The target is pyrimidine/purine nucleoside phosphorylase from Pseudomonadota.

Target sequence: MSTQFDHASINKKANVYFDGKCISYNITFPDQTRKTVGVIMPGTLNFGTDVPEVMEIVDGKCRVRIGSDGEWKNCSGGQQFKVPAKSSFEIEVQETVHYVCHFNNQ

Starting nanobody, numbered sequentially rather than by an antibody scheme: EVQLVESGGGVVQPGGSLRLSCAASGFTFSDYPMYWYRQAAGIERELIASINNNGGAYYVDSVKGRFTISRDNSENTMYLQMNSLRAEDTGLYYCAKPERPSLNQDYGDKNMAYWGQGTLVTVSS

A model of the two together, with the target as the first chain:
Amino acid sequence: MSTQFDHASINKKANVYFDGKCISYNITFPDQTRKTVGVIMPGTLNFGTDVPEVMEIVDGKCRVRIGSDGEWKNCSGGQQFKVPAKSSFEIEVQETVHYVCHFNNQ
Amino acid sequence: EVQLVESGGGVVQPGGSLRLSCAASGFTFSDYPMYWYRQAAGIERELIASINNNGGAYYVDSVKGRFTISRDNSENTMYLQMNSLRAEDTGLYYCAKPERPSLNQDYGDKNMAYWGQGTLVTVSS
């Protein structure tokens, strides 16, 4: 799994969520594909989706639950999880998470 | 408790301008994208503009170039500057807050959990 992106544009203003517990940057590639690269500090956060997402966990340790009634599943560096369109996920971070969020066909 | 209060509506002639405000309370405003919808008589509410966490704005084609959305996170207020108003812009204007923030800054969660009461805009001669 690659540890870096090449030839990308980065929006200088970060996305800041939950008093700084989640911070990310928007990344745009030459083919206009968009992703975010971010960090989530220890804690439990909840995010919603309109289009499908793939959360690639680059490093850290967490557990995740899709929707409001799914089972919690462990996720750590080198793993990923998918979130359906028009859904949500909760993420409980035990060790600071470094992630890439991939968006499907926007 | 979450509250959204719109203001700034009124009666204006075609070609005129209005500035709408949405005062928000009961949540951390800067964490969420915010949305303007409008509802003409007999029609479902329609999204017209949105503004994400980092200030990026989206507009539907019918208002693009005429309306400008903005936000002031220090005052927990979103704005809609409406210029070159037309009769078809007449309707109730609502601000809305989704249930959850979204990691996607282009296509955020469209499940709106909270709505204001609306402010009426009437464009007529």

All structures and binding effects described here were computed, and would need experiments to confirm them.

With Asn52Arg in place in CDR2, predicted binding fell. The binder's Asn52 had made no steady contact, and the longer arginine brought a positive charge close to target Arg34. Repulsion was a plausible cause, and the starting design remained the parent sequence.

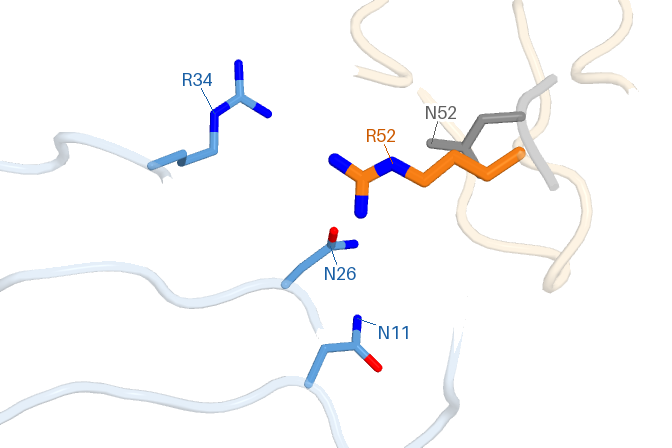
Asn52Arg, with the old side chain in gray, the new one in orange, and target Asn11, Asn26 and Arg34 in blue. These views use one predicted model apiece and draw its polar contacts as dashes; the text goes by what most predictions agree on, which may be fewer bonds.

When Asn54Leu/Arg100Thr was made, the binder was predicted to bind far worse. In the parent sequence, Asn54 of CDR2 hydrogen-bonded to target Asn15, while Arg100 of CDR3 bonded to target Asn46 and lay across Asn46, Phe47, Gly48 and Ser88. Leucine lacks the amide and threonine the reach, but the variant could not be placed reliably on the target, and neither mutation could be blamed alone.

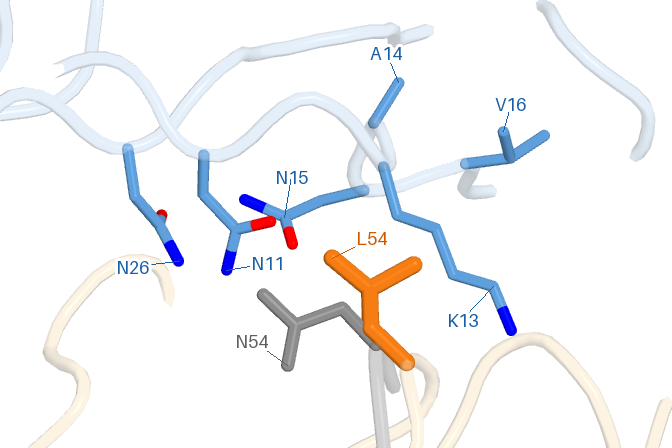
Asn54Leu laid onto the earlier design's pose, near target Lys13, Ala14, Asn15 and Val16.

Leu103Met in CDR3 was worth a look, because it hardly moved predicted binding. The leucine sat in a largely hydrophobic pocket formed by target Tyr17, Phe47, Met55, Phe89, Tyr99 and Cys101. Methionine reached all of these except Tyr17, suggesting that the pocket could accept another nonpolar side chain of similar size. Leucine stayed.

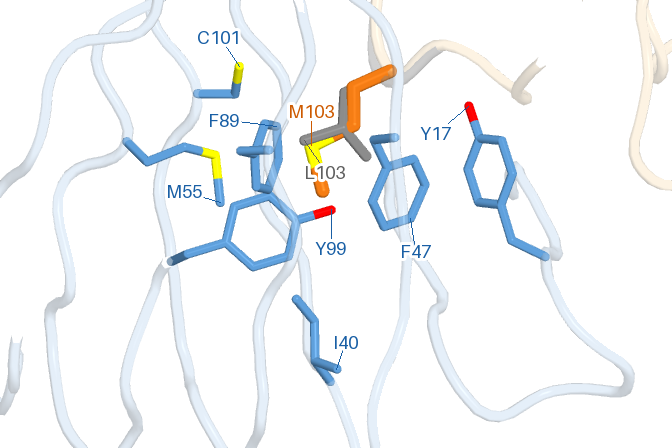
Leu103Met among target Tyr17, Phe47, Met55, Phe89, Tyr99 and Cys101.

When the binder took on Asp106Pro in CDR3, its modelled engagement was impaired. The aspartate had formed a salt bridge with target Arg34, whereas proline found no lasting partner. Elsewhere, binder Asp31 and Asn54 lost their hydrogen bonds to the target. The missing charge probably mattered, though proline may also have strained the loop.

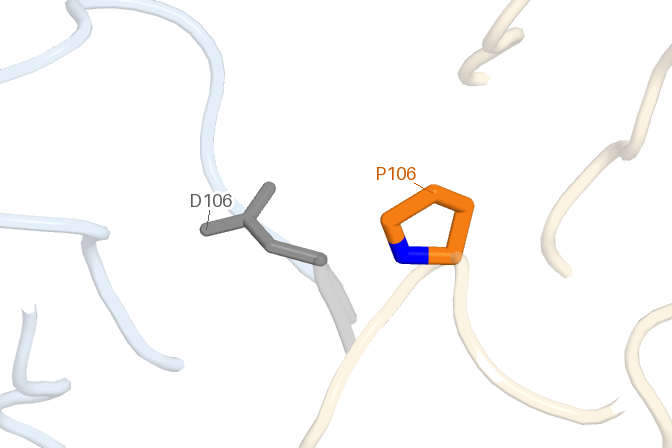
Asp106Pro, with the old binder laid onto the new pose and no target residue near enough to draw.

With Asn54Trp in place, computed binding dropped. The tryptophan kept a hydrogen bond to target Asn15, rested against Asn15 and Val16, and added a bond from its backbone to target Lys13. Binder Asp109 drew away from target Gly48, but on balance the contacts did not explain the decline.

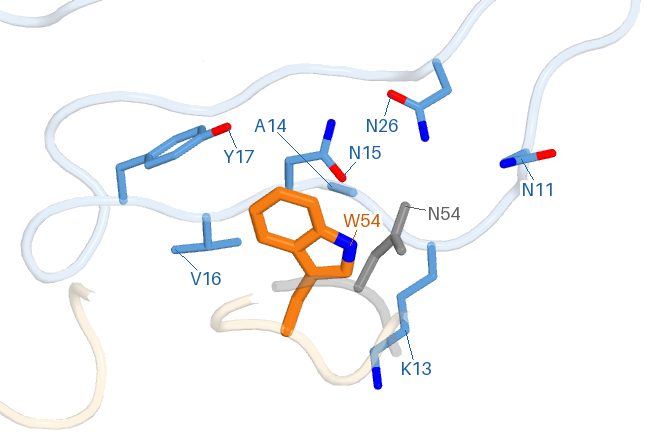
Asn54Trp beside target Lys13, Ala14, Asn15, Val16 and Tyr17.

When Lys110Asp was made in CDR3, the binder was expected to bind about equally well. The lysine had paired with target Asp50, and the aspartate paired with target Lys86 instead. With both charges available nearby, one salt bridge apparently replaced the other. The parent sequence was unchanged.

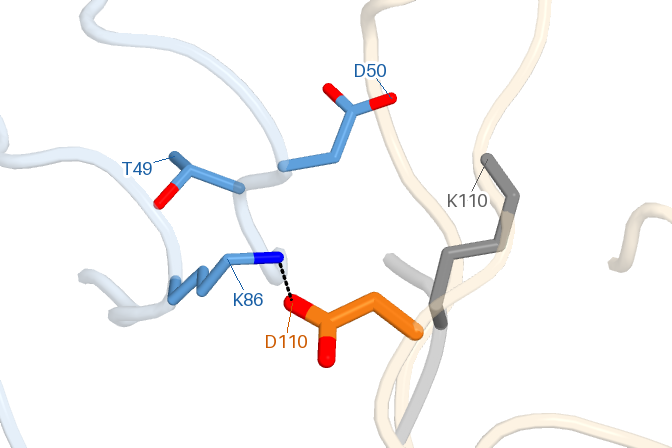
Lys110Asp with target Thr49, Asp50 and Lys86.

Pro33Ala/Arg100Leu deserved attention, because it improved predicted binding. Position 33 in CDR1 had no steady contact as either residue. Leu100 gave up the arginine's hydrogen bond to target Asn46 and its contact with Ser88, but still covered Asn46, Phe47 and Gly48. A compact nonpolar side chain may have suited that patch, or alanine may have relaxed CDR1; this step could not separate the two. Both mutations entered the parent sequence.

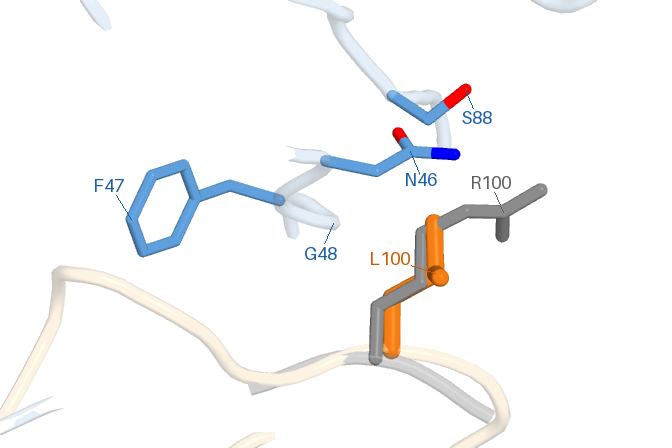
Arg100Leu with target Asn46, Phe47, Gly48 and Ser88.

When this new parent took on Asn52Arg, its predicted engagement was enhanced. Where the asparagine had no partner, arginine now lay against target Asn26, without the close approach to Arg34 seen earlier, and binder Gln105 gained a hydrogen bond to target Asn15. The mutations at 33 and 100 had presumably changed how the arginine could sit, so that a previously unfavorable mutation now helped. It was carried forward.

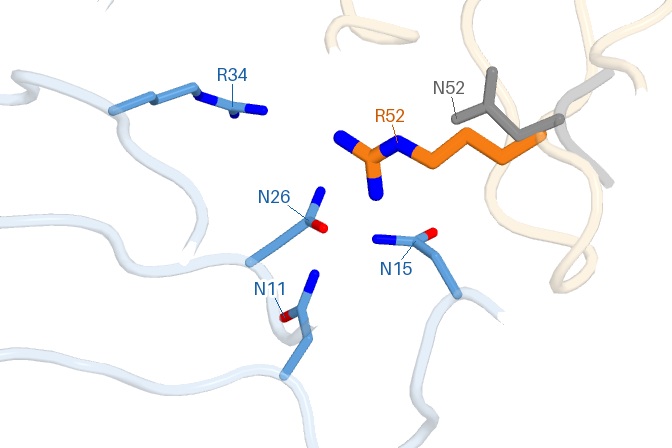
Asn52Arg with target Asn11, Asn15, Asn26 and Arg34.

With Pro101Val/Leu103Pro in place in CDR3, predicted binding fell sharply. Val101 preserved the packing against target Tyr17 and Phe18 and the backbone bond to Gly48, and added Phe47. Pro103, however, touched only target Tyr17 and Phe47, abandoning Met55, Phe89, Tyr99 and Cys101, and binder Ser102 lost its backbone bond to target Tyr17. Emptying the pocket seemed the likelier cause, although neither mutation was tested alone.

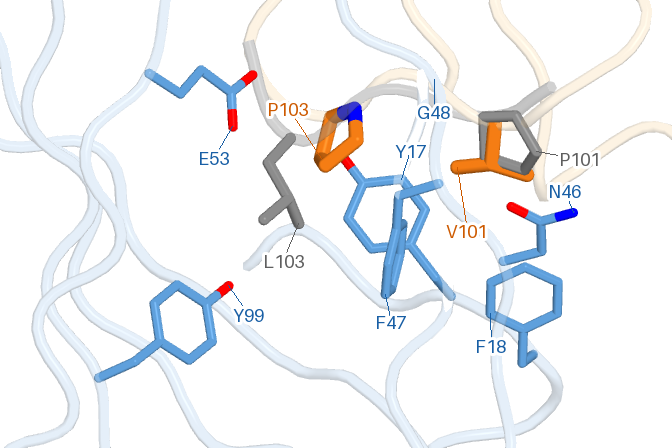
Pro101Val/Leu103Pro with target Tyr17, Phe18, Phe47, Gly48 and Tyr99.

When Asp109Tyr was made in CDR3, the binder was predicted to bind better. In the parent sequence, Asp109 pressed against target Asp50, placing like charges together. Tyrosine removed that pairing and laid its ring against target Thr49 and Asp50, either of which could have helped. It joined the parent sequence.

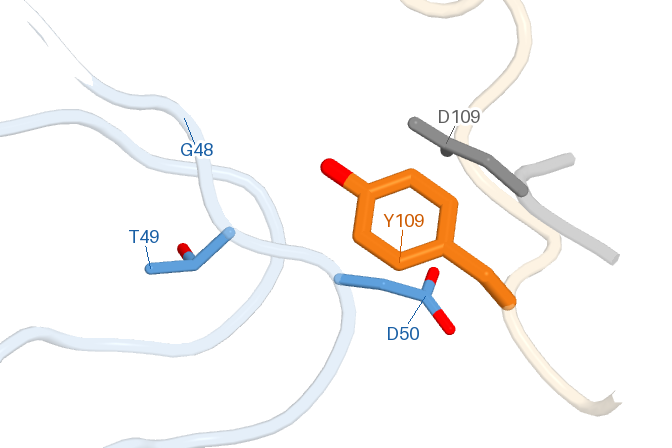
Asp109Tyr beside target Gly48, Thr49 and Asp50.

Arg52Lys merited a look, because it left computed binding about where it was. Lysine leaned on target Asn26 as arginine had, which suggested that a long basic side chain sufficed and the guanidinium group was dispensable. Arginine was retained.

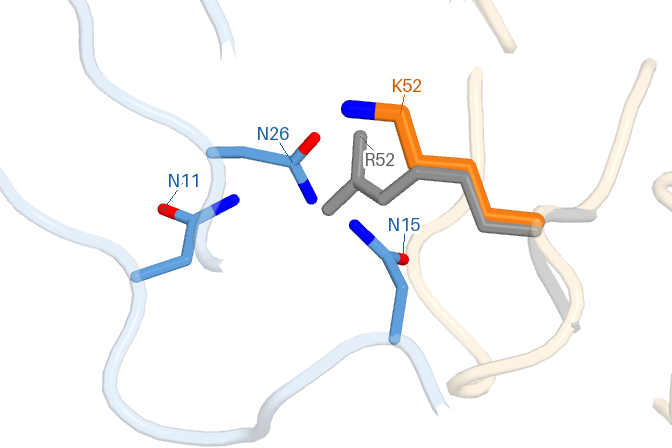
Arg52Lys with target Asn11, Asn15 and Asn26.

When the binder took on Tyr109Asn, its expected engagement weakened. Asparagine still touched target Asp50 but no longer Thr49, and binder Asn111 lost its backbone hydrogen bond to target Asp50. Since asparagine is also neutral, tyrosine's advantage probably went beyond removing a charge and included the packing of its ring.

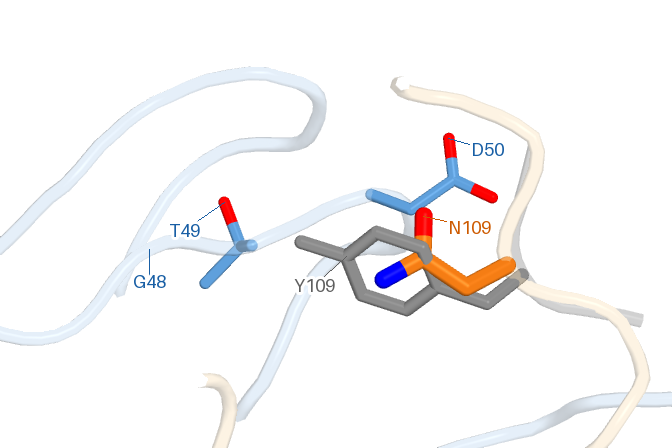
Tyr109Asn beside target Gly48, Thr49 and Asp50.

With Leu100Tyr in place, modelled binding declined. Tyrosine covered target Asn46, Phe47 and Gly48 as leucine had, and extended to Ser88. Meanwhile binder Ser102 lost its bond to the backbone of target Gly48, and binder Arg52 came close to target Arg34. The larger ring may have shifted the binder at a cost greater than the extra contact repaid.

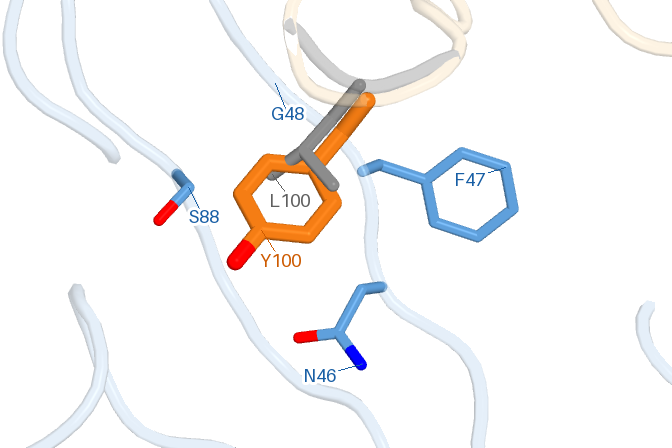
Leu100Tyr with target Asn46, Phe47, Gly48 and Ser88.

When Asn53Met was made in CDR2, the binder was predicted to bind about as well as before. A hydrogen bond to the backbone of target Val16 gave way to packing against target Asn15 and Tyr17. This looked like an even exchange of polar for nonpolar contact, and Asn53 stayed.

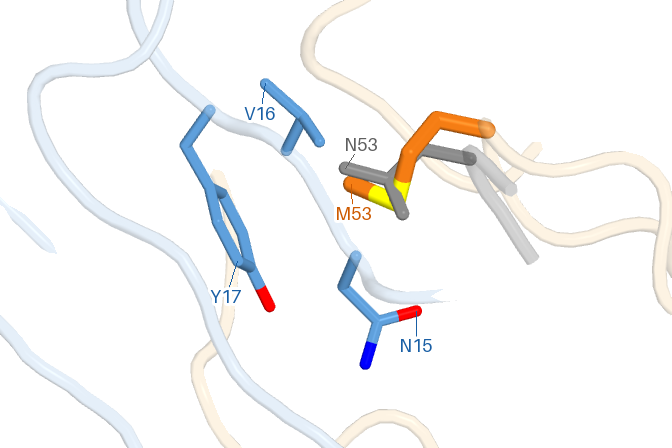
Asn53Met with target Asn15, Val16 and Tyr17.

Met112Leu in CDR3 was worth noting, because it strengthened predicted binding. Neither side chain held a steady contact with the target, although binder Asn104 gained a hydrogen bond to target Asn105. The effect was presumably indirect, perhaps through the way the loop was supported. Leu112 became part of the parent sequence.

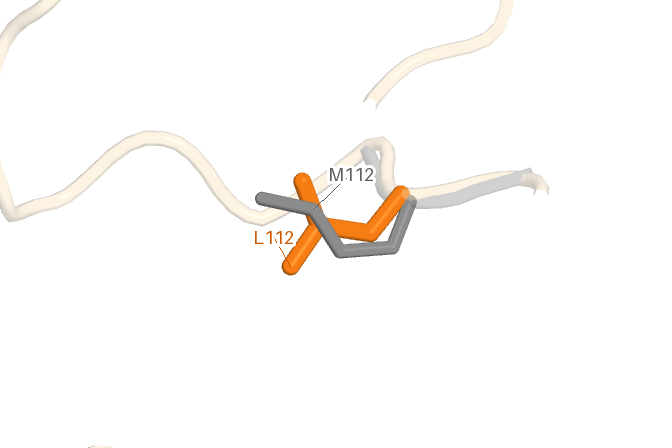
Met112Leu, with no target residue near enough to draw.

When the binder took on Asn104His in CDR3, its computed engagement was impaired. Histidine kept the packing against target Phe103 but lost the hydrogen bond to target Asn105. Binder Asn54 also lost bonds to target Lys13 and Ala14, and binder Gln105 its bond to target Asn15, so the cost may have been spread across the interface.

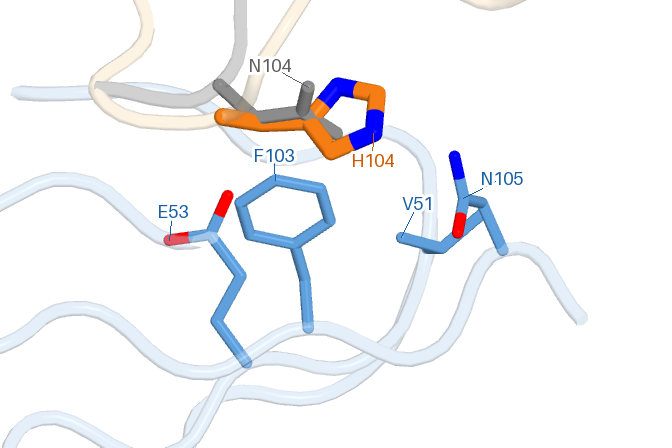
Asn104His with target Val51, Glu53, Phe103 and Asn105.

With Asn104Arg in place, predicted binding also fell. Arginine retained the contacts with target Phe103 and Asn105, and added a salt bridge to Asp50 and packing against Val51, while binder Asp106 lost touch with target Asn105. These contacts gave no clear reason for the result, though both replacements were consistent with a preference for a small side chain at 104.

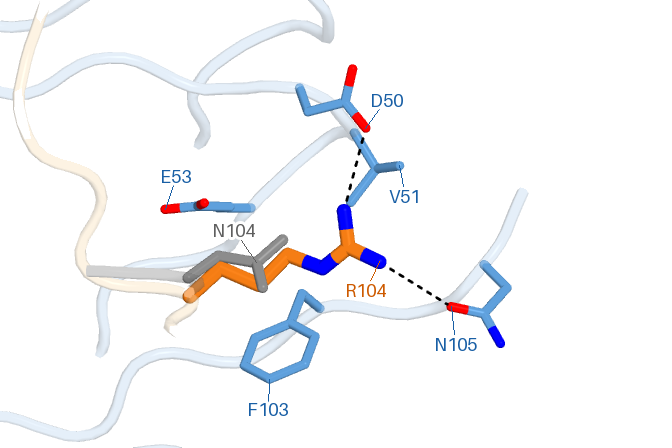
Asn104Arg with target Asp50, Val51, Glu53, Phe103 and Asn105.

When Gln105Ala was made in CDR3, the binder was expected to bind worse. The glutamine had hydrogen-bonded to target Asn15 and Tyr17, and alanine, short and nonpolar, reached neither. Binder Asn54 and Asn104 lost hydrogen bonds as well, suggesting that the glutamine helped to steady both CDR2 and CDR3 on the target.

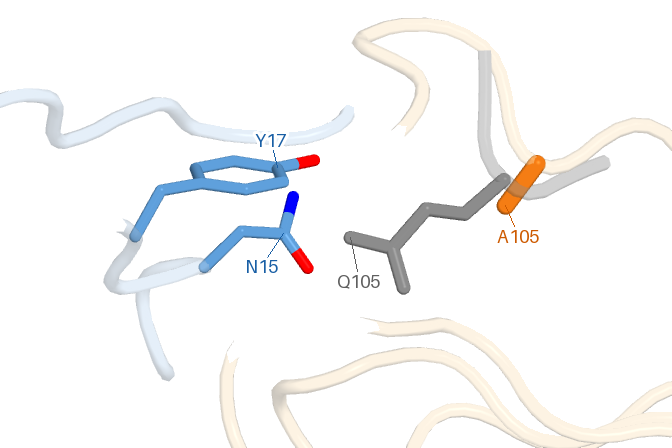
Gln105Ala with target Asn15 and Tyr17.

Lys110Asp was worth a second look, because it again left predicted binding level. By now the lysine bonded to target Asp50 only through its backbone. Aspartate kept that bond and gained a salt bridge to target Lys86, but sat near the like charge of Asp50, and binder Asn54 and Asn104 lost hydrogen bonds. Gains and losses appeared to cancel, and lysine stayed.

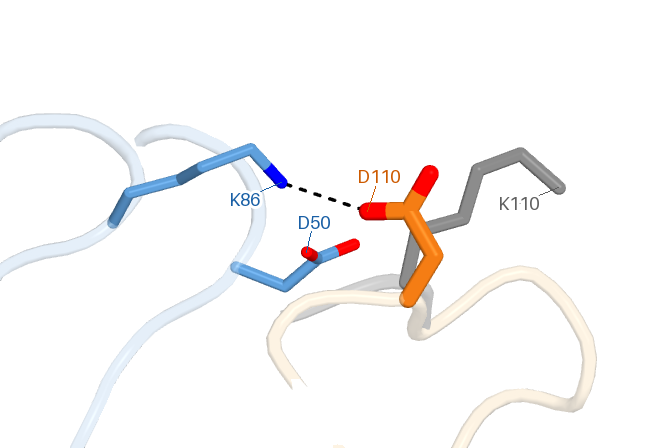
Lys110Asp with target Asp50 and Lys86.

The best design overall carried Pro33Ala/Asn52Arg/Arg100Leu/Asp109Tyr/Met112Leu. It was predicted to bind far better than the starting nanobody, and its interface was modelled with confidence.

Final sequence: EVQLVESGGGVVQPGGSLRLSCAASGFTFSDYAMYWYRQAAGIERELIASIRNNGGAYYVDSVKGRFTISRDNSENTMYLQMNSLRAEDTGLYYCAKPELPSLNQDYGYKNLAYWGQGTLVTVSS

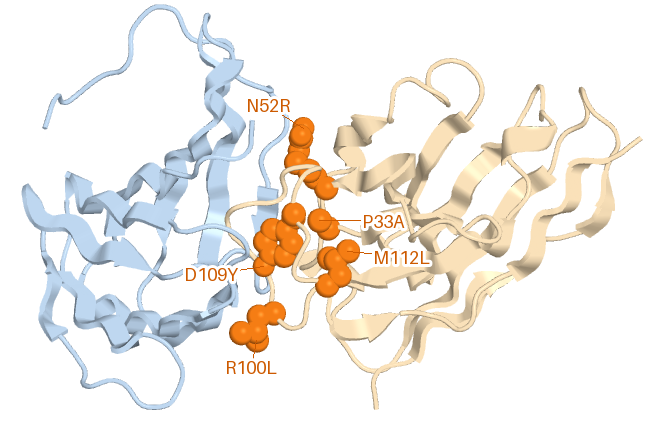
The whole final complex, with the target in pale blue, the binder in pale orange and the side chains that differ from the start as orange spheres.

Taken together, the predictions favored an interface carried by CDR3 around a nonpolar center. That meant leucine or methionine at binder position 103, in the pocket lined by target Phe47, Met55, Tyr99 and Cys101, and leucine rather than tyrosine at 100, over target Asn46 to Gly48. Between them, binder Pro101 and Ser102 held target Tyr17 and Gly48. Around this center, the models preferred a small amide at 104, a glutamine at 105 reaching target Asn15 and Tyr17, an aspartate at 106 facing target Arg34, and a tyrosine at 109 over target Thr49 and Asp50. Leucine at 112 helped without any steady contact of its own.

In CDR2, the predictions favored asparagine at 54 beside target Asn15, and a long basic residue at 52 against target Asn26, though arginine helped there only once Ala33 and Leu100 were present. Binder positions 53 and 110 tolerated the alternatives tried. The changes to avoid were proline at 106 and probably at 103, bulkier residues at 54, 100 and 104, shortening of Gln105 or Tyr109, and uncompensated like charges near target Arg34 or Asp50.